# Side-chain swaps in a nanobody against a Nitzschia inconspicua protein

The target was a fibronectin domain containing protein from Nitzschia inconspicua, possibly a single domain of it.

Target sequence: MNVMSKNARTFKQDIGRWDVSNVEFIKGMFFYALEFNQNVGSWNVSNVRDMNEMFYGARQFNQDIGSWDVSNVETMYCMFHRVVEFNQGIGQWNISNVRDTNDMFGLAWAFNHSLRSWDISLVLDKRDMLPEDFPEIFHPLNL

Starting nanobody (VHH): QVQLQESGGGLVQAGGSLRLSCAASGNIDLIFLMGWYRQAPGKEREFVAAIFSGGNTLYADSVKGRFTISRDNAKNTVYLQMNSLKPEDTAVYYCASNLGLYWGQGTQVTVSS

The predicted pose of the binder on its target:
Amino acid sequence: MNVMSKNARTFKQDIGRWDVSNVEFIKGMFFYALEFNQNVGSWNVSNVRDMNEMFYGARQFNQDIGSWDVSNVETMYCMFHRVVEFNQGIGQWNISNVRDTNDMFGLAWAFNHSLRSWDISLVLDKRDMLPEDFPEIFHPLNL
Amino acid sequence: QVQLQESGGGLVQAGGSLRLSCAASGNIDLIFLMGWYRQAPGKEREFVAAIFSGGNTLYADSVKGRFTISRDNAKNTVYLQMNSLKPEDTAVYYCASNLGLYWGQGTQVTVSS
């Protein structure tokens, strides 16, 4: 008999100290982790290439990840989709290798930080990337 | 829905080995990360090991070098090879997906001294 949990996942152990420095594919790690809000800002993500859906549906997540080195990431499809509380500065991320930002901030209603410095010139799929009514002064310059 | 079925638990003497299996079925497209957790009597469930769909692995410090997680994507099955077992490894071992979005029923591992 399988045990399934509806609507919420509570992960209580402190994971901020996990060593993820050898991880290349972190797709979906917090997928629908509805109550997850632990500080993972100190993680070394510099080898990660795939962050698709990493926080998809992690409704309460709102920790400072602005210092992450995302320069090797190639895809961020739906990374913050439905992350309704997320509102942290990530404008200093180097996303120049990212090819897919489709729906990245879909339904991320609290997000209100500038992305003006992001170089999205190589992004191939950026449909619905930004939240609805996101201020134009925060848009990446070449959007 | 995802269903997870563990097997391979049992009784083993200290220093011995066991191999756990976890077969996933149902809506497998929802699974991005599979892993193992364990719960000893009177303790909270704790992380043991995880494997991402791309093959990268994570381990708890207490099992590094002794346990190996692997997967067979064709069978949608994840394995936990447990070597150099200690009495402290005695627990119910649970397979989980996506850090506990879906859980199996658990399999007992007992390590006698």
């Amino acid at each position: 008999m399988n045990v399934m949990s509806k609507n919420a996942r509570t992960f209580k152990q402190d994971i901020g100290r996990w060593d993820v420095s050898n991880v290349e594919f972190i797709k979906g790690m917090f997928f629908y982790a509805l109550e997850f809000n632990q500080n993972v800002g100190s993680w070394n993500v510099s080898n990660v290439r795939d962050m698709n859906e990493m926080f998809y549906g992690a409704r309460q997540f709102n920790q400072d990840i602005g210092s992450w080195d995302v320069s090797n990431v190639e895809t961020m499809y739906c990374m913050f989709h439905r992350v309704v509380e997320f509102n942290q500065g990530i404008g200093q991320w180097n996303i120049s290798n990212v090819r897919d930002t489709n729906d990245m901030f879909g339904l991320a209603w609290a997000f209100n930080h500038s992305l003006r410095s992001w170089d999205i010139s190589l992004v191939l799929d950026k449909r619905d990337m930004l939240p609805e009514d996101f201020p134009e002064i925060f848009h990446p310059l070449n959007l | 829905q995802v269903q997870l079925q563990e097997s391979g638990g049992g009784l083993v003497q200290a220093g011995g080995s066991l191999r756990l299996s976890c077969a996933a079925s149902g809506n497998i497209d929802l699974i991005f990360l599979m892993g193992w957790y364990r719960q000893a009597p009177g303790k909270e469930r704790e992380f043991v090991a995880a494997i991402f769909s791309g093959g990268n692995t994570l381990y708890a410090d207490s099992v590094k070098g002794r346990f190996t997680i692997s997967r067979d994507n064709a069978k949608n099955t994840v394995y936990l090879q447990m070597n150099s077992l200690k009495p402290e490894d005695t627990a119910v071992y649970y397979c989980a997906s996506n850090l506990g979005l879906y859980w199996g029923q658990g399999t007992q591992v007992t390590v006698s001294s």

None of these binders was made or assayed; all structures and binding effects are predictions. Numbering runs sequentially along each chain, not by an antibody scheme. Target residues are labelled as such, and all others belong to the binder.

The site consisted mostly of loops, offering hydrophobic side chains and exposed backbone. In the starting model, CDR1 lay against target K27, G28 and F31, CDR2 covered the stretch from target W18 to M29, and CDR3 reached target W18, M29 and F30. The framework met target F11, Q13 and W18.

## 1. F32E, L58F

F32 in CDR1 had rested on target K27, G28 and F31, and L58 in CDR2 on target W18 and V20. Introducing F32E and L58F was predicted to raise binding greatly, and both swaps were carried forward.

The pose shifted, placing E32 against target F25, I26 and K27, and F58 against target W18 and D19. L33 and F52 also reached target W18, and N98 hydrogen-bonded to the backbone of target G28. Fuller packing around the tryptophan may have helped, as may an acid near a lysine.

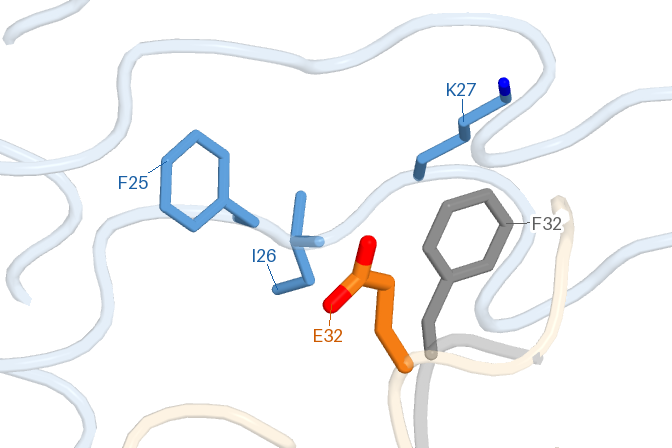
F32E beside target F25, I26 and K27, with the old binder laid onto the new pose (old side chain gray, new one orange, target residues blue). Here and below, any dashes link polar atoms that lie close in one sampled model; the description keeps to bonds found in a majority of the models.

## 2. E32N, L33I, L99M

E32 had touched target F25, I26 and K27, its neighbor L33 target W18, and L99 in CDR3 target F11 and F30. The mutant gave a predicted affinity gain and became the best design so far.

N32 hydrogen-bonded to the backbone of target F25, I33 met target M29, and M99 lay on target W18 and M29. These gains apparently outweighed losses such as L30 leaving target F31. An amide suits exposed backbone, and flexible methionine can follow an uneven hydrophobic surface.

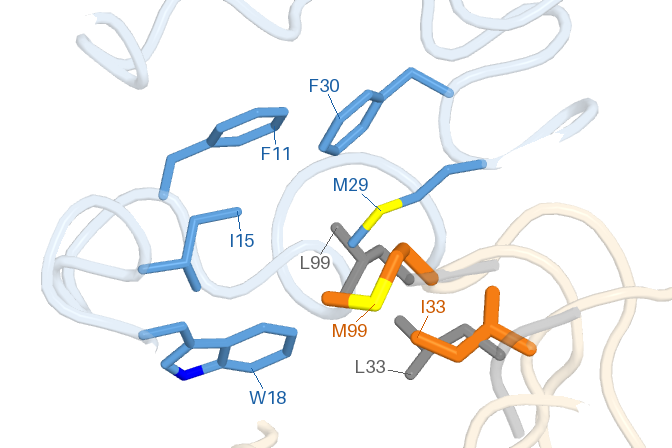
L99M and L33I with target F11, W18, M29 and F30.

## 3. N56R, L101D

N56 in CDR2 had leaned on target V23, and L101 in CDR3 on target F31. With N56R and L101D, predicted binding weakened sharply, and neither swap was kept.

No reliable pose emerged. Both swaps put charge where a hydrophobic target side chain had been the partner, so the cost of shedding water is a plausible cause.

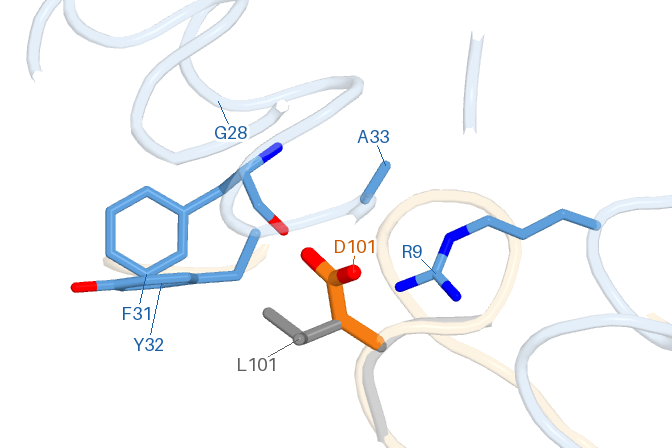
L101D, laid onto the earlier design's pose, near target F31, Y32 and A33.

## 4. N32F, F52L, F58L

N32 had bonded to the backbone of target F25. In CDR2, F52 had covered target V23 and M29, and F58 target W18, D19 and V20. After these swaps, the binder was predicted to hold on more loosely than the best design so far.

In a shifted pose, F32 regained its starting contacts, but L52 kept only target V23 and L58 only target W18. L101 moved from target F31 to Y32. The lost hydrogen bond and thinner CDR2 packing could both have contributed.

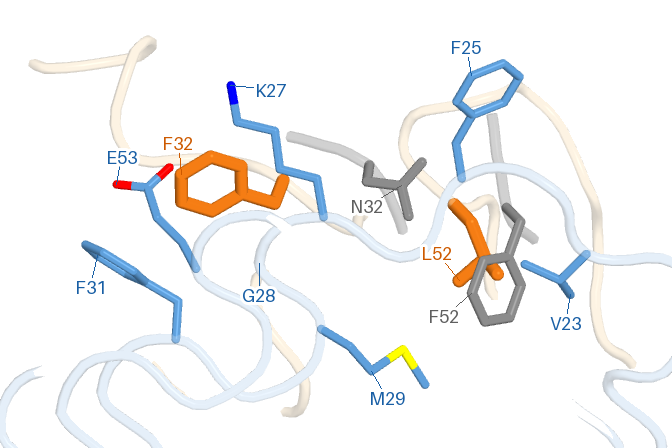
N32F and F52L with target V23, F25, K27, M29 and F31.

## 5. F58L, M99L

F58 had contacted target W18, D19 and V20, and M99 target W18 and M29. Reintroducing leucine at both positions was predicted to lower binding greatly.

The mutant could not be placed with confidence. Both old side chains had met target W18, so changing them together may have undermined a central anchor.

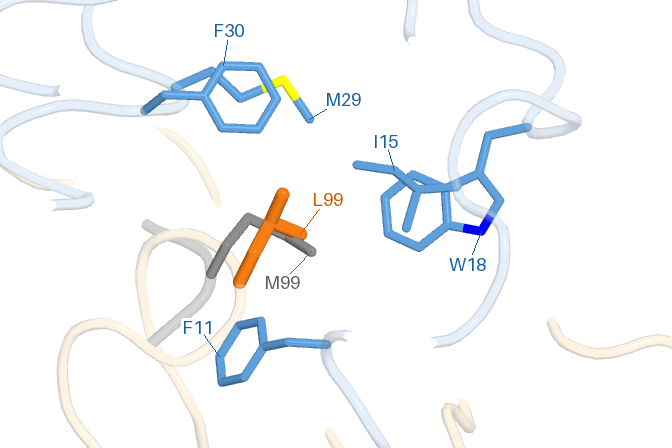
M99L among target F11, I15, W18, M29 and F30.

## 6. L30Q, N56H, F58L

L30 in CDR1 had lacked a stable partner, N56 had touched target V23, and F58 target W18, D19 and V20. The mutant showed a predicted affinity loss.

The binder moved, and H56 bonded to the backbone of target D19 while staying on target V23. Y37, F47 and M99 also gained contacts, but L58 reached only target W18. The additions seemingly could not replace the aromatic ring, though its effect was not isolated.

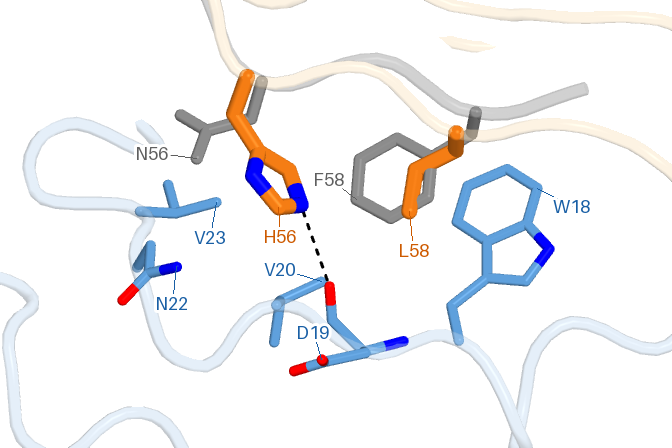
N56H and F58L beside target W18, D19, V20 and V23.

## 7. N32H, N98Q

Both asparagines had hydrogen-bonded to backbone, N32 at target F25 and N98, in CDR3, at target G28. With N32H and N98Q, predicted binding held about steady, and the design from mutant 2 stayed in place.

H32 had no lasting contact. Q98 made backbone hydrogen bonds with target R9 and K27, and D29 formed a salt bridge with target K27. The new polar contacts may have offset those lost.

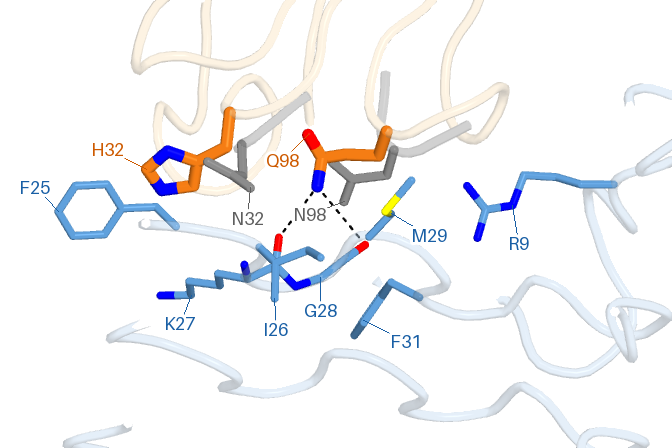
N98Q and N32H with target R9, F25, K27 and G28.

## 8. F52V, L101D

F52 had sat on target V23 and M29, and L101 on target F31. After F52V and L101D, the modelled grip was far looser than that of the best design so far.

There was no trustworthy pose to inspect. Valine probably fell short of the surface the ring had covered, and aspartate again offered a poor partner for an aromatic face.

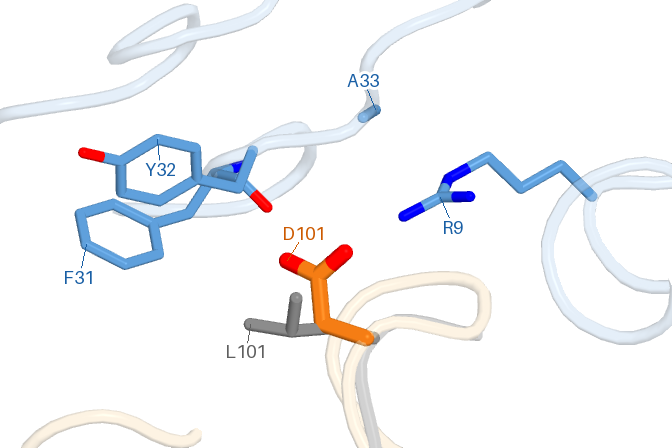
L101D, overlaid on the earlier design's pose, with target R9, F31, Y32 and A33.

## 9. N32W, L101M

N32 had bonded to the backbone of target F25, and L101 had rested on target F31. Introducing N32W and L101M was predicted to lower binding steeply.

W32 lay against target I26 and K27 and bonded to the latter's backbone, while M101 stayed on target F31. The pose shifted and N56 left target V23. The bulky indole may have pushed the binder out of its earlier fit.

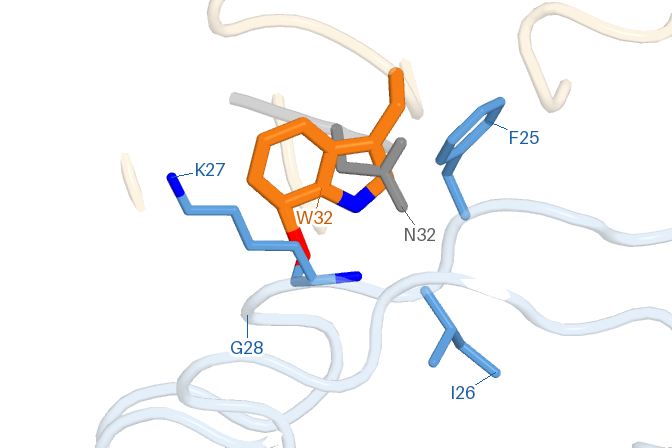
N32W next to target F25, I26, K27 and G28.

## 10. F52Y, M99F

F52 had touched target V23 and M29, and M99 target W18 and M29. This mutant returned a large predicted affinity loss.

Y52 bonded to the backbone of target F25 and K27, keeping target M29 but leaving target V23. F99 extended to target F30 and A33. As the binder shifted, N32 traded its bond to target F25 for one to target G28, F58 left target D19, and L101 left target F31. The larger side chains seem to have won local contacts at the expense of the wider fit.

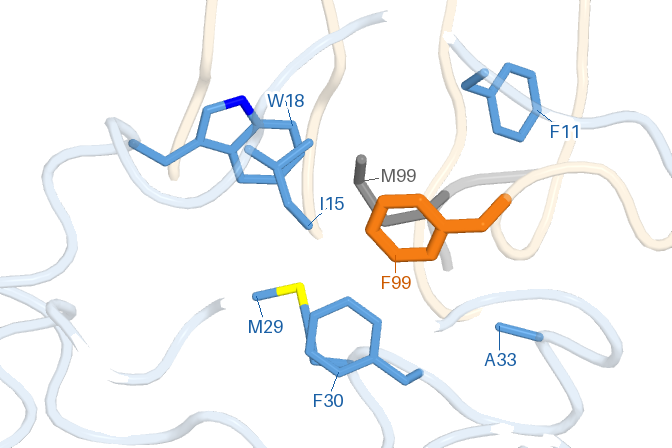
M99F with target W18, M29, F30 and A33.

## 11. L30N, F52I

L30 had made no consistent contact, while F52 had spanned target V23 and M29. With L30N and F52I, computed binding weakened.

N30 reached target F31 in an altered pose, but I52 held only target V23. M99 also came off target M29, and N32 lost its bond to target F25. The shorter, branched isoleucine probably could not fill the ring's space.

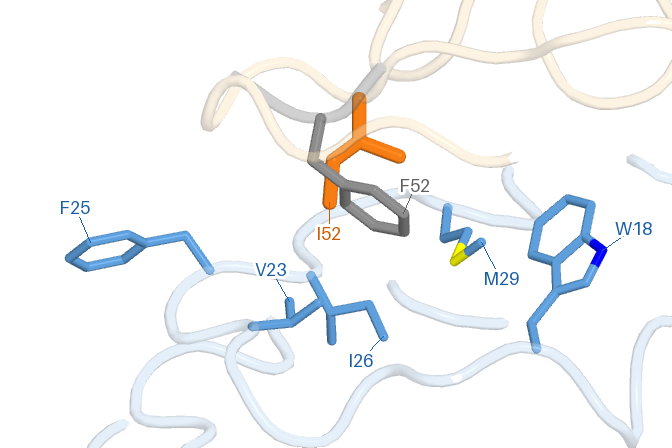
F52I near target V23, F25, I26 and M29.

## 12. F58V, G100L, L101I

F58 had covered target W18, D19 and V20. In CDR3, G100 had only grazed target R9, and L101 had met target F31. After these swaps, the binder was expected to hold on far more loosely than the best design so far.

Its placement was uncertain. Lost aromatic surface at 58 could be responsible, as could crowding or backbone strain from replacing a loop glycine.

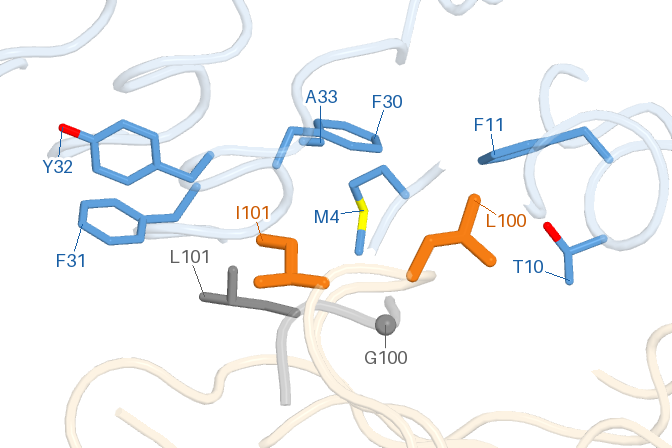
L101I and G100L with target F11, F30, F31 and Y32.

## 13. D29R, L101R

D29 in CDR1 had brushed target K27, and L101 had lain on target F31. Introducing arginine at both positions was predicted to lower binding greatly.

R29 found no stable partner, and R101 still touched target F31, so the contacts explained little. Repulsion from target K27 or partial burial of the charge at 101 may have mattered.

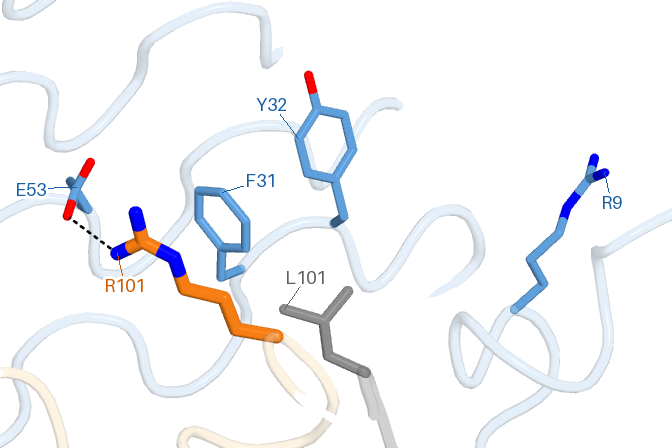
L101R beside target R9, F31, Y32 and E53.

## 14. N56R, F58Y

N56 had contacted target V23, and F58 target W18, D19 and V20. The mutant produced a large loss in predicted affinity.

No dependable complex was obtained. Arginine may have been too long for position 56, consistent with mutant 3, or the tyrosine hydroxyl may have lacked room or a partner.

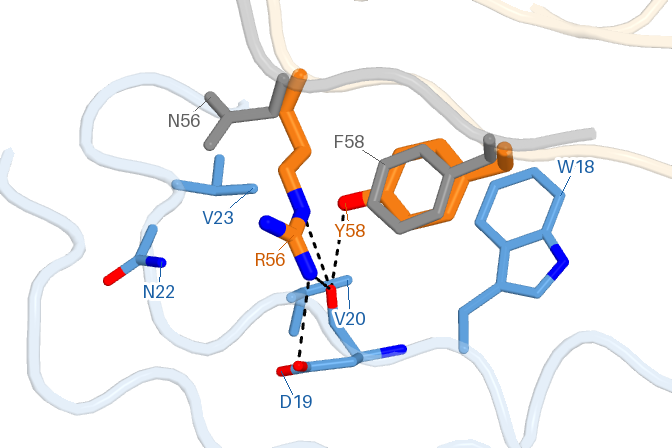
F58Y and N56R with target W18, D19, V20 and V23.

## 15. F52Y, F58L

F52 had rested on target V23 and M29, and F58 on target W18, D19 and V20. With F52Y and F58L, modelled binding weakened severely.

The pose was unresolved. Each swap had already appeared in a lower-ranked mutant, and together they probably disturbed both aromatic supports of CDR2.

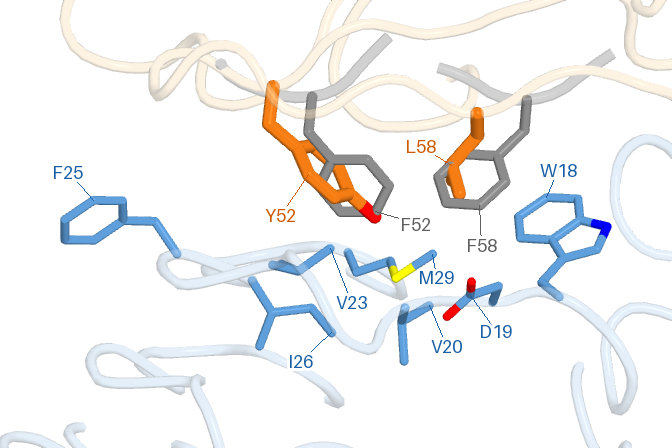
F52Y and F58L beside target W18, V20, V23 and M29.

## 16. L30P, F52Q

L30 had been without a regular partner, and F52 had bridged target V23 and M29. After L30P and F52Q, the predicted hold was much looser than that of the best design so far.

P30 likewise made no lasting contact. In a shifted pose, Q52 took over the backbone bond to target F25 from N32 but lacked the ring's packing, and M99 left target M29. A polar side chain probably suited this patch poorly, and proline may also have distorted CDR1.

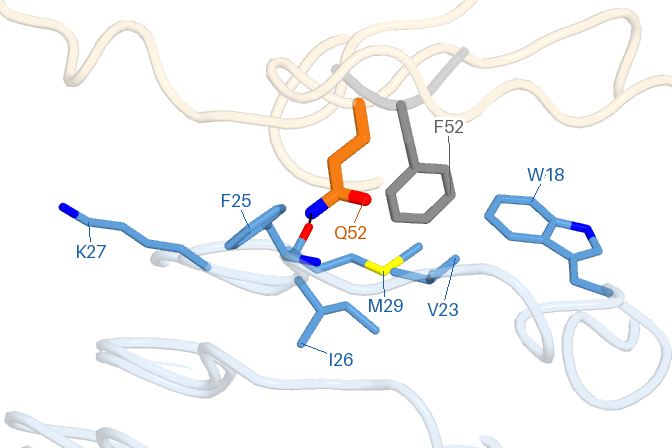
F52Q with target V23, F25, I26 and M29.

## 17. D29F, I31L

In CDR1, D29 had only skimmed target K27, and I31 had made no persistent contact. Introducing D29F and I31L was predicted to raise binding, and both swaps were carried forward.

F29 settled against target K27, G28, F31 and E53. L30 returned to target F31, and N32 added packing and a backbone hydrogen bond at target K27. Since L31 still had no steady partner, the new ring was the likelier cause, although an effect of L31 on loop shape could not be excluded.

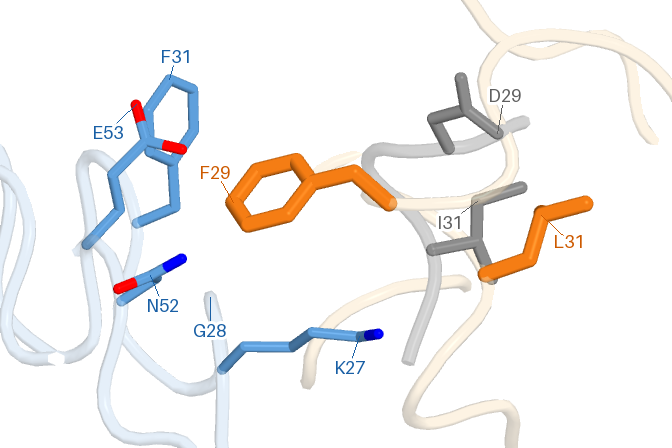
D29F and I31L near target K27, G28, F31 and E53.

## 18. I33N, F52L

I33 had touched target M29, and F52 target V23 and M29. The mutant showed a large predicted affinity loss against the design from mutant 17.

N33 made only glancing contact with target G28 and M29, and L52 kept just target V23. The pose shifted, and F29 came away from target K27, G28 and E53. Uncovering target M29 may have unseated CDR1 as well.

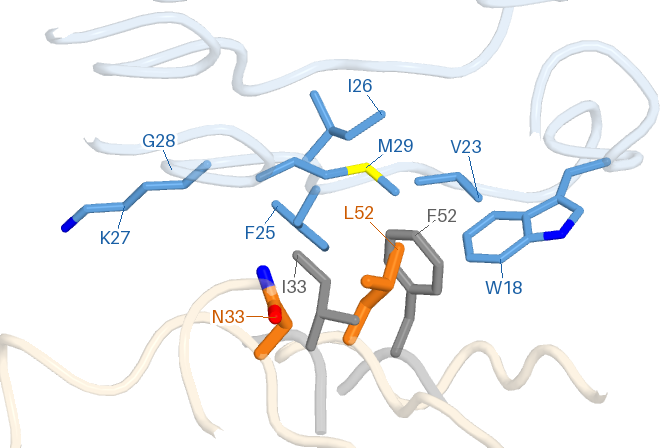
F52L and I33N with target V23, K27, G28 and M29.

## The final design and what the target wants

The best design overall came from mutant 17 and carried D29F, I31L, F32N, L33I, L58F and L99M relative to the start. It was predicted to bind far better than the starting nanobody, through a confidently modelled interface.

Final sequence: QVQLQESGGGLVQAGGSLRLSCAASGNIFLLNIMGWYRQAPGKEREFVAAIFSGGNTFYADSVKGRFTISRDNAKNTVYLQMNSLKPEDTAVYYCASNMGLYWGQGTQVTVSS

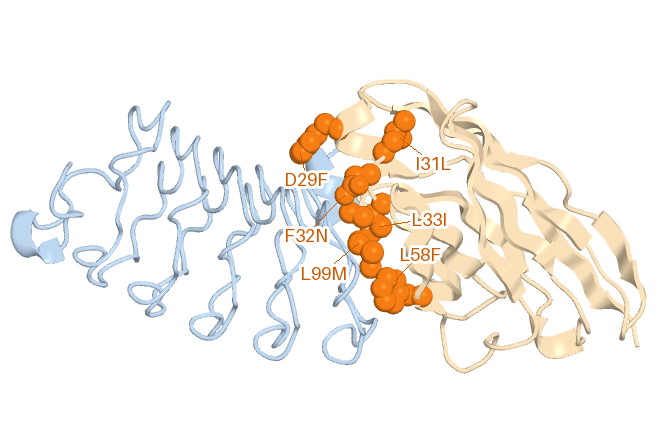
The whole final complex, with the target pale blue, the binder pale orange and side chains that differ from the start as orange spheres.

Every mutant combined swaps, so preferences at single positions remain inferences. The predictions favored a hydrophobic center over target W18, V23 and M29, built from phenylalanines at 52 and 58, isoleucine at 33 and flexible methionine at 99. Around target F31, they favored an aromatic ring at 29, supported by L30 and L101.

Small amides suited the exposed loop backbone, with N32 bonding to target F25 and K27 and N98 to target G28, although histidine and glutamine together were tolerated there. N56 rested on target V23. The framework added F47 against target Q13 and W18, plus salt bridges from E44 to target K12 and from D61 to target R17, though these positions were never varied.

The predictions disfavored mutants with smaller or more polar residues at 52 or 58, even tyrosine, as well as those with charge at 56 or 101, asparagine at 33, or a large aromatic replacing N32 or M99. They favored extending the interface at its edge while preserving the central packing, since new hydrogen bonds did not compensate when that packing was disturbed.